The target was the alpha subunit of bacterial integration host factor, a protein that binds and sharply bends DNA. The site ran along two of its helices and extended into the adjoining loops and a strand, presenting a hydrophobic surface bordered by polar and charged side chains.

Target sequence: MALTKTELTERLAERTMLDNKAAHEALENILEIMKVTLESGEDVMISGFGKFCVNEKKARKGRNPATGSSMTLPKRRVVTFKCAGKLRDRINGAEQC

Starting design, a three-helix minibinder of 69 residues: ESEKERMFRASRDRATRGIKNMMKYTEEEGLLSPERAEIYLNGLKSLEKAKSVADVLQAFLKVVKDLMA

All structures and outcomes described here were computed rather than measured. In the starting model, the binder's third helix laid V53, L57, F60 and L61 against the target helix spanning A26 to T37, while the binder's first helix ran alongside with M7, R14, N21 and Y25. Each variant carried one binder mutation and was compared with the working design, meaning the best design up to that point.

The R36->E variant was compared with the starting design, and its predicted binding was judged worse. R36, in the binder's second helix, had donated a hydrogen bond to the backbone of target T16. Glutamate, which cannot donate such a bond in its charged form, rested against target M17 instead. The hydrogen bonds from binder R14 to target N29 and from binder Y25 to target E25 also disappeared, so the cost may have been spread over several contacts. The arginine was retained.

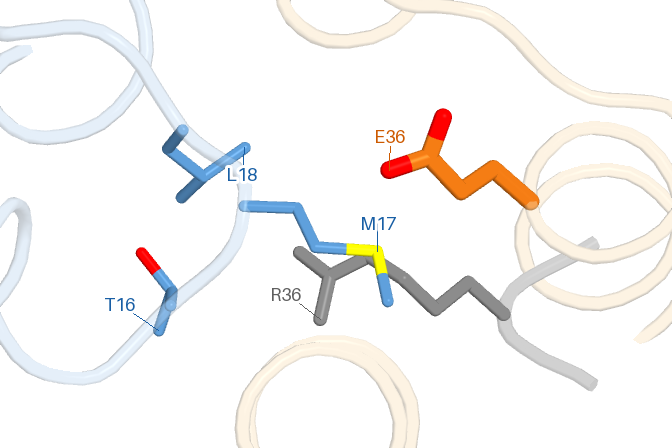
R36->E beside target T16, M17 and L18, with the old side chain in gray, the new one in orange and target residues in blue. Here and below, any dashes link polar atoms that lie close in one sampled model; some don't hold up in repeat predictions, and the text doesn't count them.

Under Q58->M, the predicted affinity moved downward. Q58, in the binder's third helix, had formed a hydrogen bond with the backbone of M45 in the target's strand, whereas methionine only grazed that residue. An exposed strand backbone offers polar groups that a hydrophobic side chain cannot satisfy well, which probably contributed to the decline. The mutation was discarded.

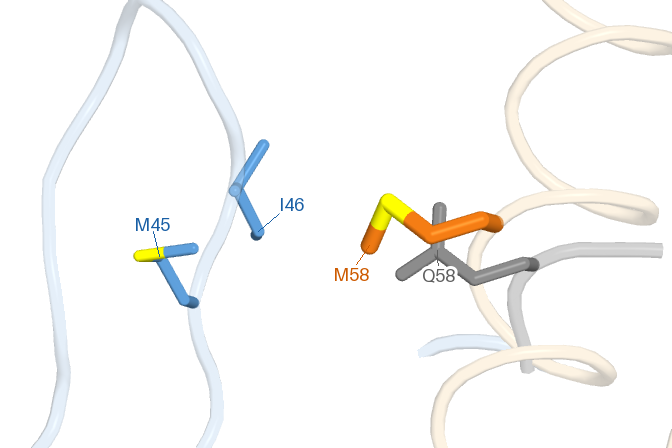
Q58->M with target M45 and I46.

The modelled effect of M68->N on binding was detrimental. Near the end of the binder's third helix, M68 had lain against target R15 and T16. Asparagine stayed in contact with R15 and added a hydrogen bond to it, but lost T16, and binder Y25 lost its hydrogen bond to target E25. The new polar contact apparently did not repay these losses, and methionine stayed.

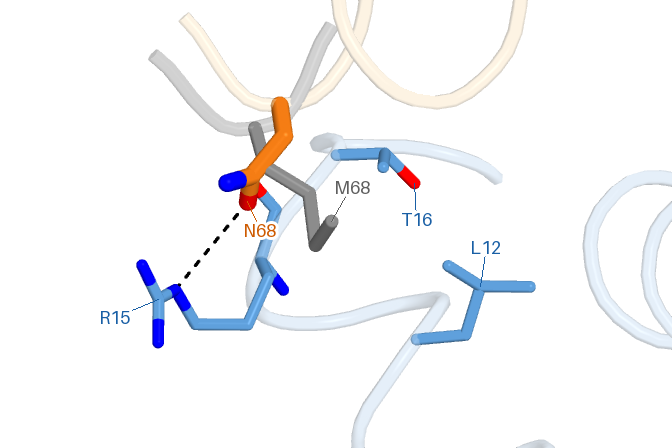
M68->N near target L12, R15 and T16.

For E29->S, the prediction was likely better binding. E29, in the binder's first helix, had placed a negative charge close to target D19. Serine made no persistent target contact, which suggested that the benefit came from relieving repulsion. Binder M22 also settled against target L18, while binder N21 and Y25 each lost an interaction with target E25. This variant became the working design.

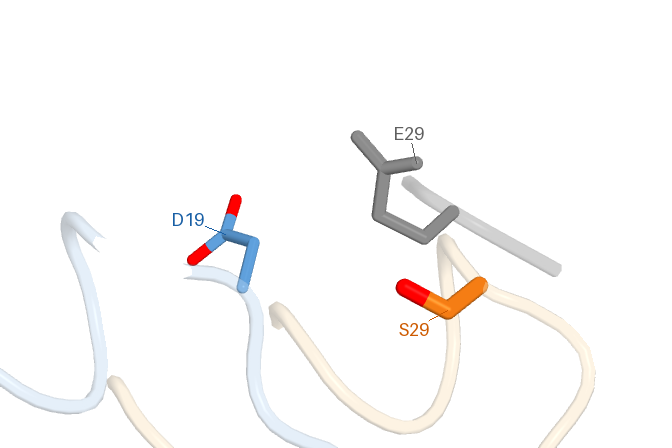
E29->S and target D19.

With V53->I in the binder, computed binding improved. V53, at the start of the third helix, had contacted target T37, and isoleucine reached both T37 and target V36. No other contacts changed, so the additional carbon plausibly helped by covering more nonpolar surface on the target helix. The mutation was carried forward alongside E29->S.

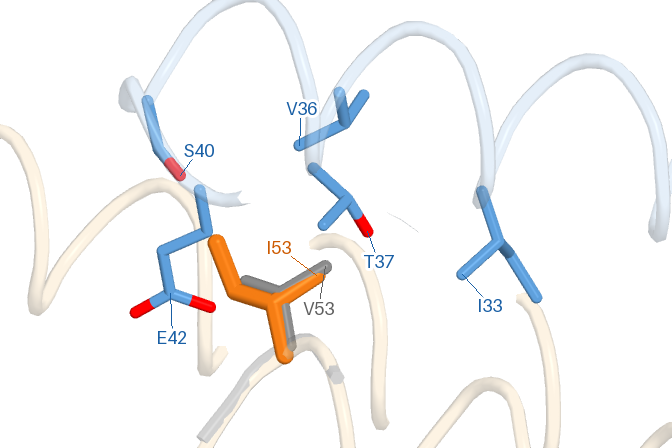
V53->I among target I33, V36, T37, S40 and E42.

Set against the working design, the L61->Y variant was predicted to bind worse. L61, in the binder's third helix, had rested on target I30. Tyrosine gave up that contact and only brushed target I46. Although binder V64 and M68 both gained contact with target L12, the larger, more polar ring seemed a poorer match for this aliphatic patch, and leucine was kept.

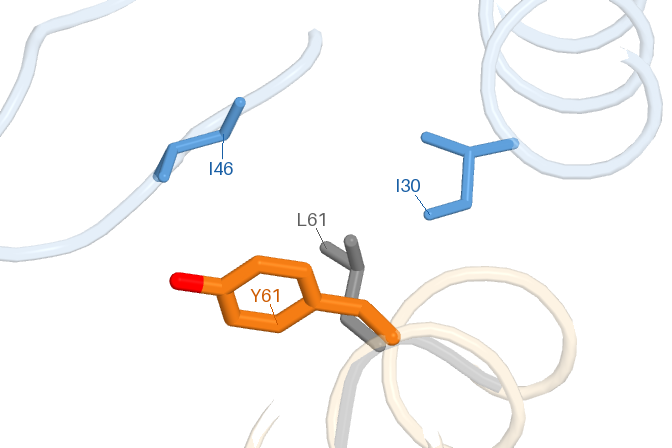
L61->Y with target I30 and I46.

Under R12->L, the expected affinity was essentially unmoved. Neither arginine nor leucine at this position in the binder's first helix made a lasting contact with the target. Exchanging a charge for a hydrophobic group therefore had little evident means of affecting the interface, and the mutation was not adopted.

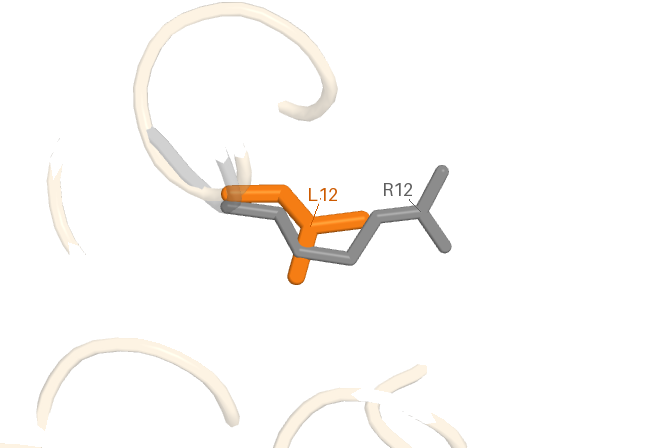
R12->L, with no target residue near enough to be drawn.

The effect of S11->D on predicted binding was strongly detrimental. S11, in the binder's first helix, had sat just within reach of target I33 and V36. Aspartate pressed against both, placing a carboxylate on hydrophobic side chains that could not compensate it for lost water. Binder R14 also lost its hydrogen bond and packing with target N29. Both changes probably contributed, and serine was retained.

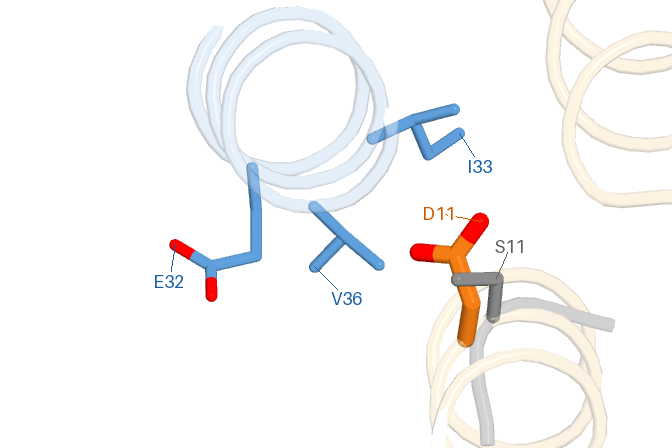
S11->D facing target E32, I33 and V36.

For F60->V, the calculation pointed to much worse binding. F60, in the middle of the binder's third helix, had spanned target A26, N29 and I30, while the smaller valine reached target I30 and I33. Contacts along the binder's first helix changed too: R14 let go of target N29, the A15 backbone bonded to that residue instead, and M22 moved from target L18 to E25. The ring thus appeared both to cover the target helix and to support neighboring contacts. The variant was dropped.

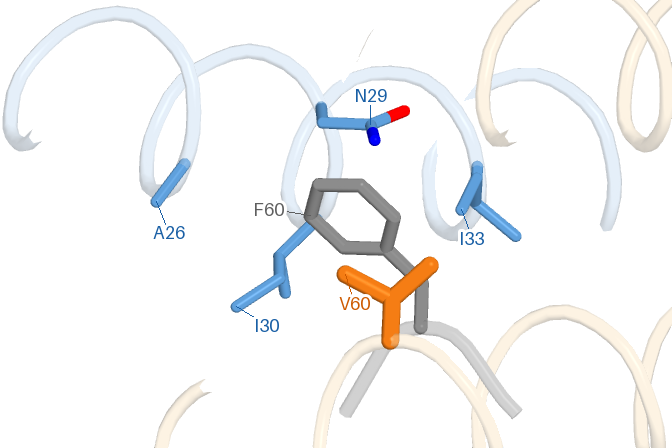
F60->V against target A26, N29, I30 and I33.

With M68->E in the binder, modelled binding worsened. Glutamate lay against target R15 and formed a salt bridge with it, but lacked methionine's contact with target T16. Elsewhere, binder R14 lost its packing against target N29, and binder M22 left target L18 for E25 and A26. As with asparagine, a polar partner for target R15 seemed a poor exchange for nonpolar contact across two residues, and the mutation was rejected.

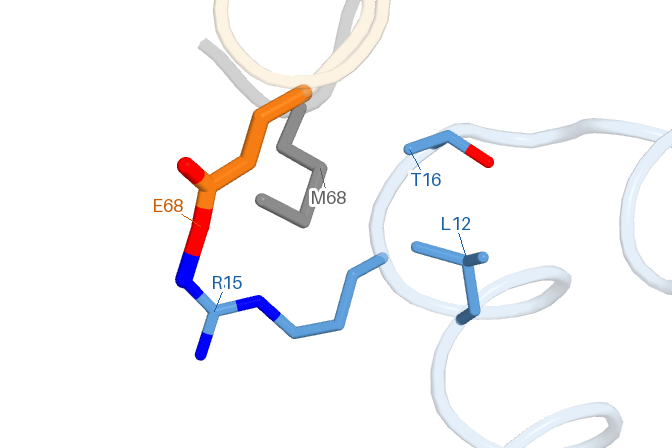
M68->E near target L12, R15 and T16.

The M68->L variant was assessed against the working design, and its computed binding was judged worse. Leucine contacted target R15 and T16 just as methionine had, and binder Y25 regained a hydrogen bond to target E25, so the contacts did not explain the result. Hydrophobicity alone was evidently insufficient here, and the length or flexibility of methionine may have mattered. M68 remained in the binder.

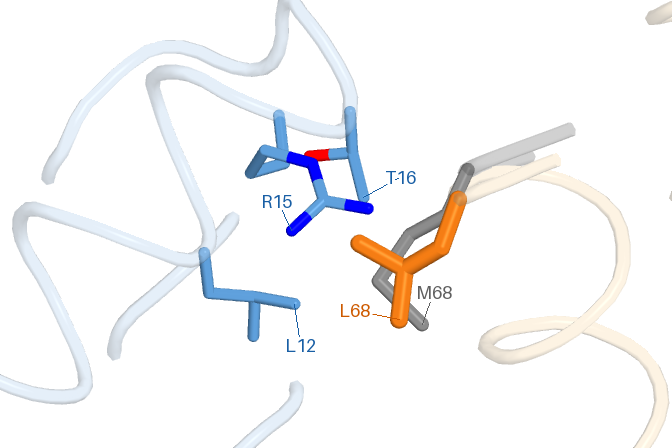
M68->L alongside target L12, R15 and T16.

Under N21->K, the predicted affinity stayed about where it was. N21, in the binder's first helix, had only marginal contact with target E25, and lysine formed a salt bridge with it. Ion pairs at a protein surface often yield little because both partners are already well solvated, which may have been the case here. The working design was unchanged.

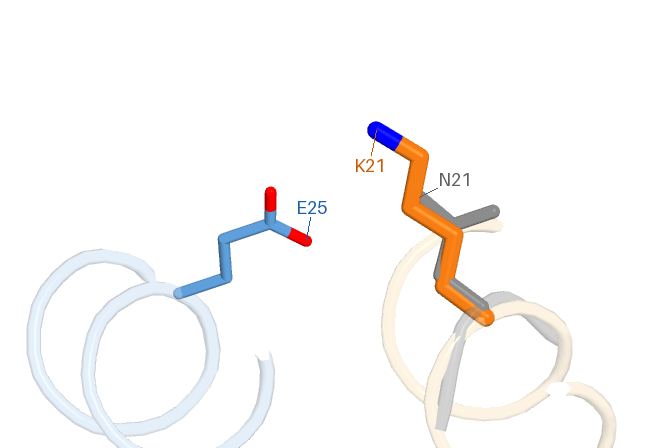
N21->K and target E25.

The computed effect of R14->A on binding was severely detrimental. From the binder's first helix, R14 had donated a hydrogen bond to target N29 and laid its long side chain against target N29 and E32. Alanine scarcely reached N29, and binder L57 also lost contact with target V44. Arginine's combination of reach and hydrogen bonding appeared well suited to this polar flank of the target helix, and it was kept.

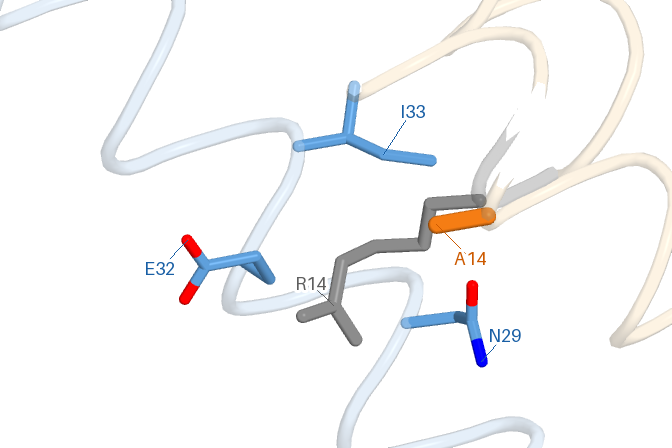
R14->A with target N29, E32 and I33.

For Y25->E, the forecast was likely no change in binding. The tyrosine, in the binder's first helix, had rested on target A22. Glutamate preserved that contact, packed against target D19 and formed a hydrogen bond with its backbone, but also brought a negative charge close to the D19 carboxylate. The added contacts and the repulsion may have roughly cancelled, and the mutation was not taken up.

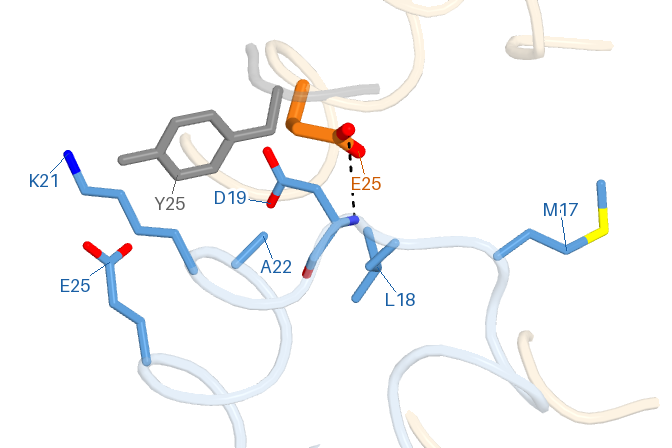
Binder Y25->E among target M17, L18, D19, K21, A22 and E25.

With A15->L in the binder, predicted binding worsened sharply. A15, in the first helix, had lightly touched target I33, and leucine pushed against both I33 and target N29. Despite some new contacts elsewhere, binder R14 lost its packing against target N29, binder K4 against target E42, and binder M22 against target L18. The likely explanation was crowding in a space suited to a small side chain. Alanine was retained.

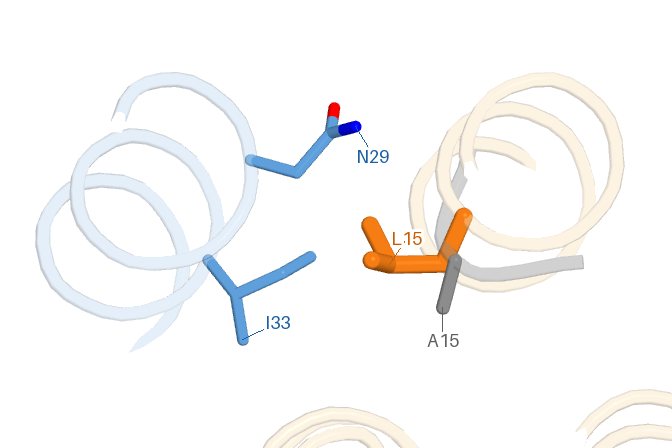
A15->L facing target N29 and I33.

Compared with the working design, the M22->I variant was predicted to bind less well. M22, in the binder's first helix, had contacted target L18, and isoleucine added target E25 and A26. Binder S29 and R36 gained hydrogen bonds to the nearby target loop, but binder R14 lost both its hydrogen bond and its packing with target N29. The branched side chain may have shifted the helix at the expense of that more valuable interaction. The variant was set aside.

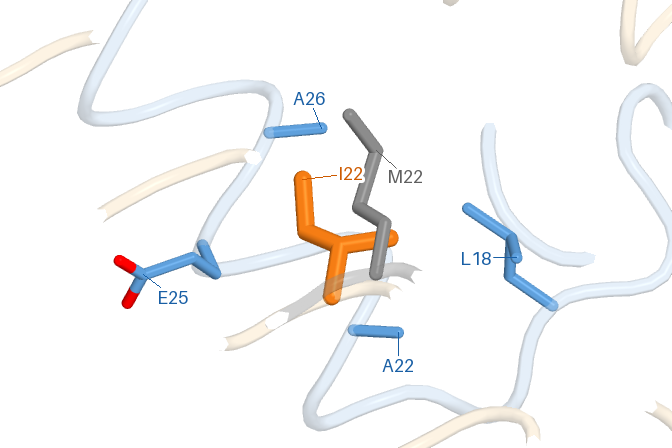
M22->I with target L18, A22, E25 and A26.

Under A10->R, the modelled affinity did not move appreciably. Neither residue at this position in the binder's first helix held a stable contact with the target. Binder K4 lost its packing and salt bridge with target E42, which suggested that this pairing contributed little. The mutation was not carried forward.

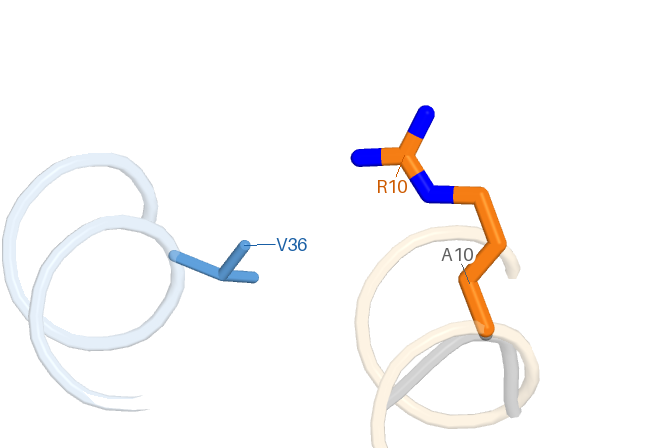
A10->R and target V36.

The effect of I53->S on predicted binding was favorable. Isoleucine had covered target V36 and T37 from the start of the binder's third helix. Serine gave up V36 but stayed against T37 and formed a hydrogen bond with it, while its backbone bonded to both T37 and target E42. The neighboring binder S52 also bonded to E42, which lost its salt bridge to binder K4. The first turn of a helix has free backbone amides, and the smaller side chain may have let polar target groups approach them. Where isoleucine had seemed to improve on valine through packing, serine seemed to gain more through hydrogen bonds. It replaced isoleucine in the working design.

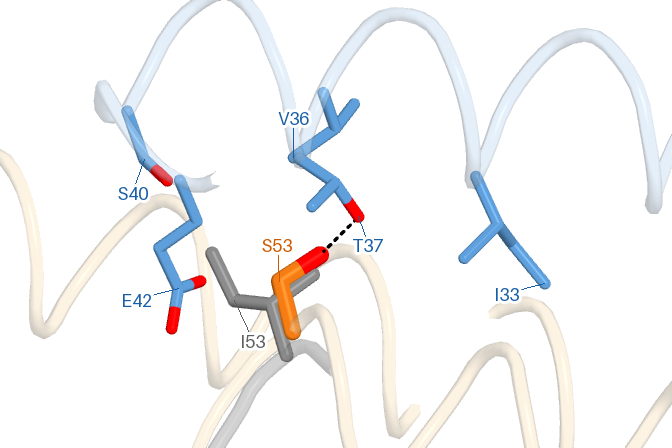
I53->S among target I33, V36, T37, S40 and E42.

For F60->D, the prediction was likely worse binding. In this working design, the binder's F60 covered target A26, N29, I30 and I33, whereas aspartate only skimmed the last three. Several hydrogen bonds from binder S52 and S53 to target T37 and E42 were lost as well. As with valine, removing the ring probably left this largely hydrophobic surface poorly covered, here with a charge beside it. Phenylalanine was kept.

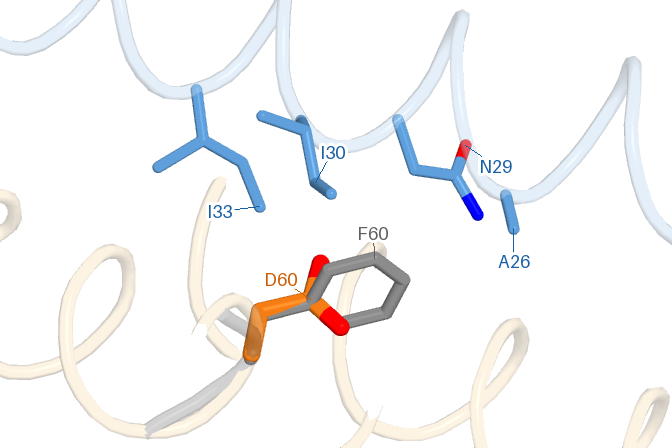
F60->D against target A26, N29, I30 and I33.

The best design overall was E29->S + V53->S, with position 53 having passed through isoleucine. Its predicted binding was far better than that of the starting design, and its interface was modelled with confidence.

Final sequence: ESEKERMFRASRDRATRGIKNMMKYTEESGLLSPERAEIYLNGLKSLEKAKSSADVLQAFLKVVKDLMA

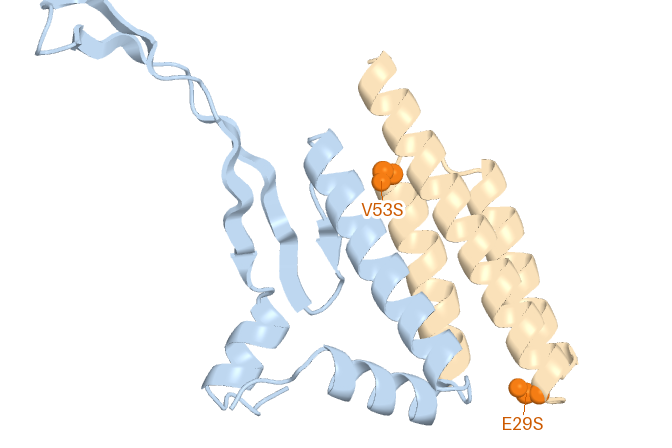
The final complex, with the target in pale blue, the binder in pale orange and the side chains that differ from the start as orange spheres.

Taken together, the predictions favored a hydrophobic third helix on the binder, with an aromatic F60 across target A26, N29, I30 and I33, an aliphatic L61 on target I30, and methionine at 68 against target R15 and T16. Binder L57 and M7 extended this packing, although neither was varied. Around that core, the models favored specific hydrogen bonds: binder R14 to target N29, binder R36 to the target T16 backbone, binder Q58 to the target M45 backbone, and a small polar residue at binder position 53 that, with S52, engaged target T37 and E42. In the binder's first helix, they preferred small uncharged side chains at 11 and 15, methionine over isoleucine at 22, and a neutral residue at 29 opposite target D19.

The predictions disfavored carboxylates against the hydrophobic surface around target I33, extra bulk at binder positions 15 and 61, loss of the ring at 60, and trading the packing at 68 for a polar contact. New polar contacts from binder positions 21 and 25, and mutations at the noncontacting positions 10 and 12, brought no expected gain.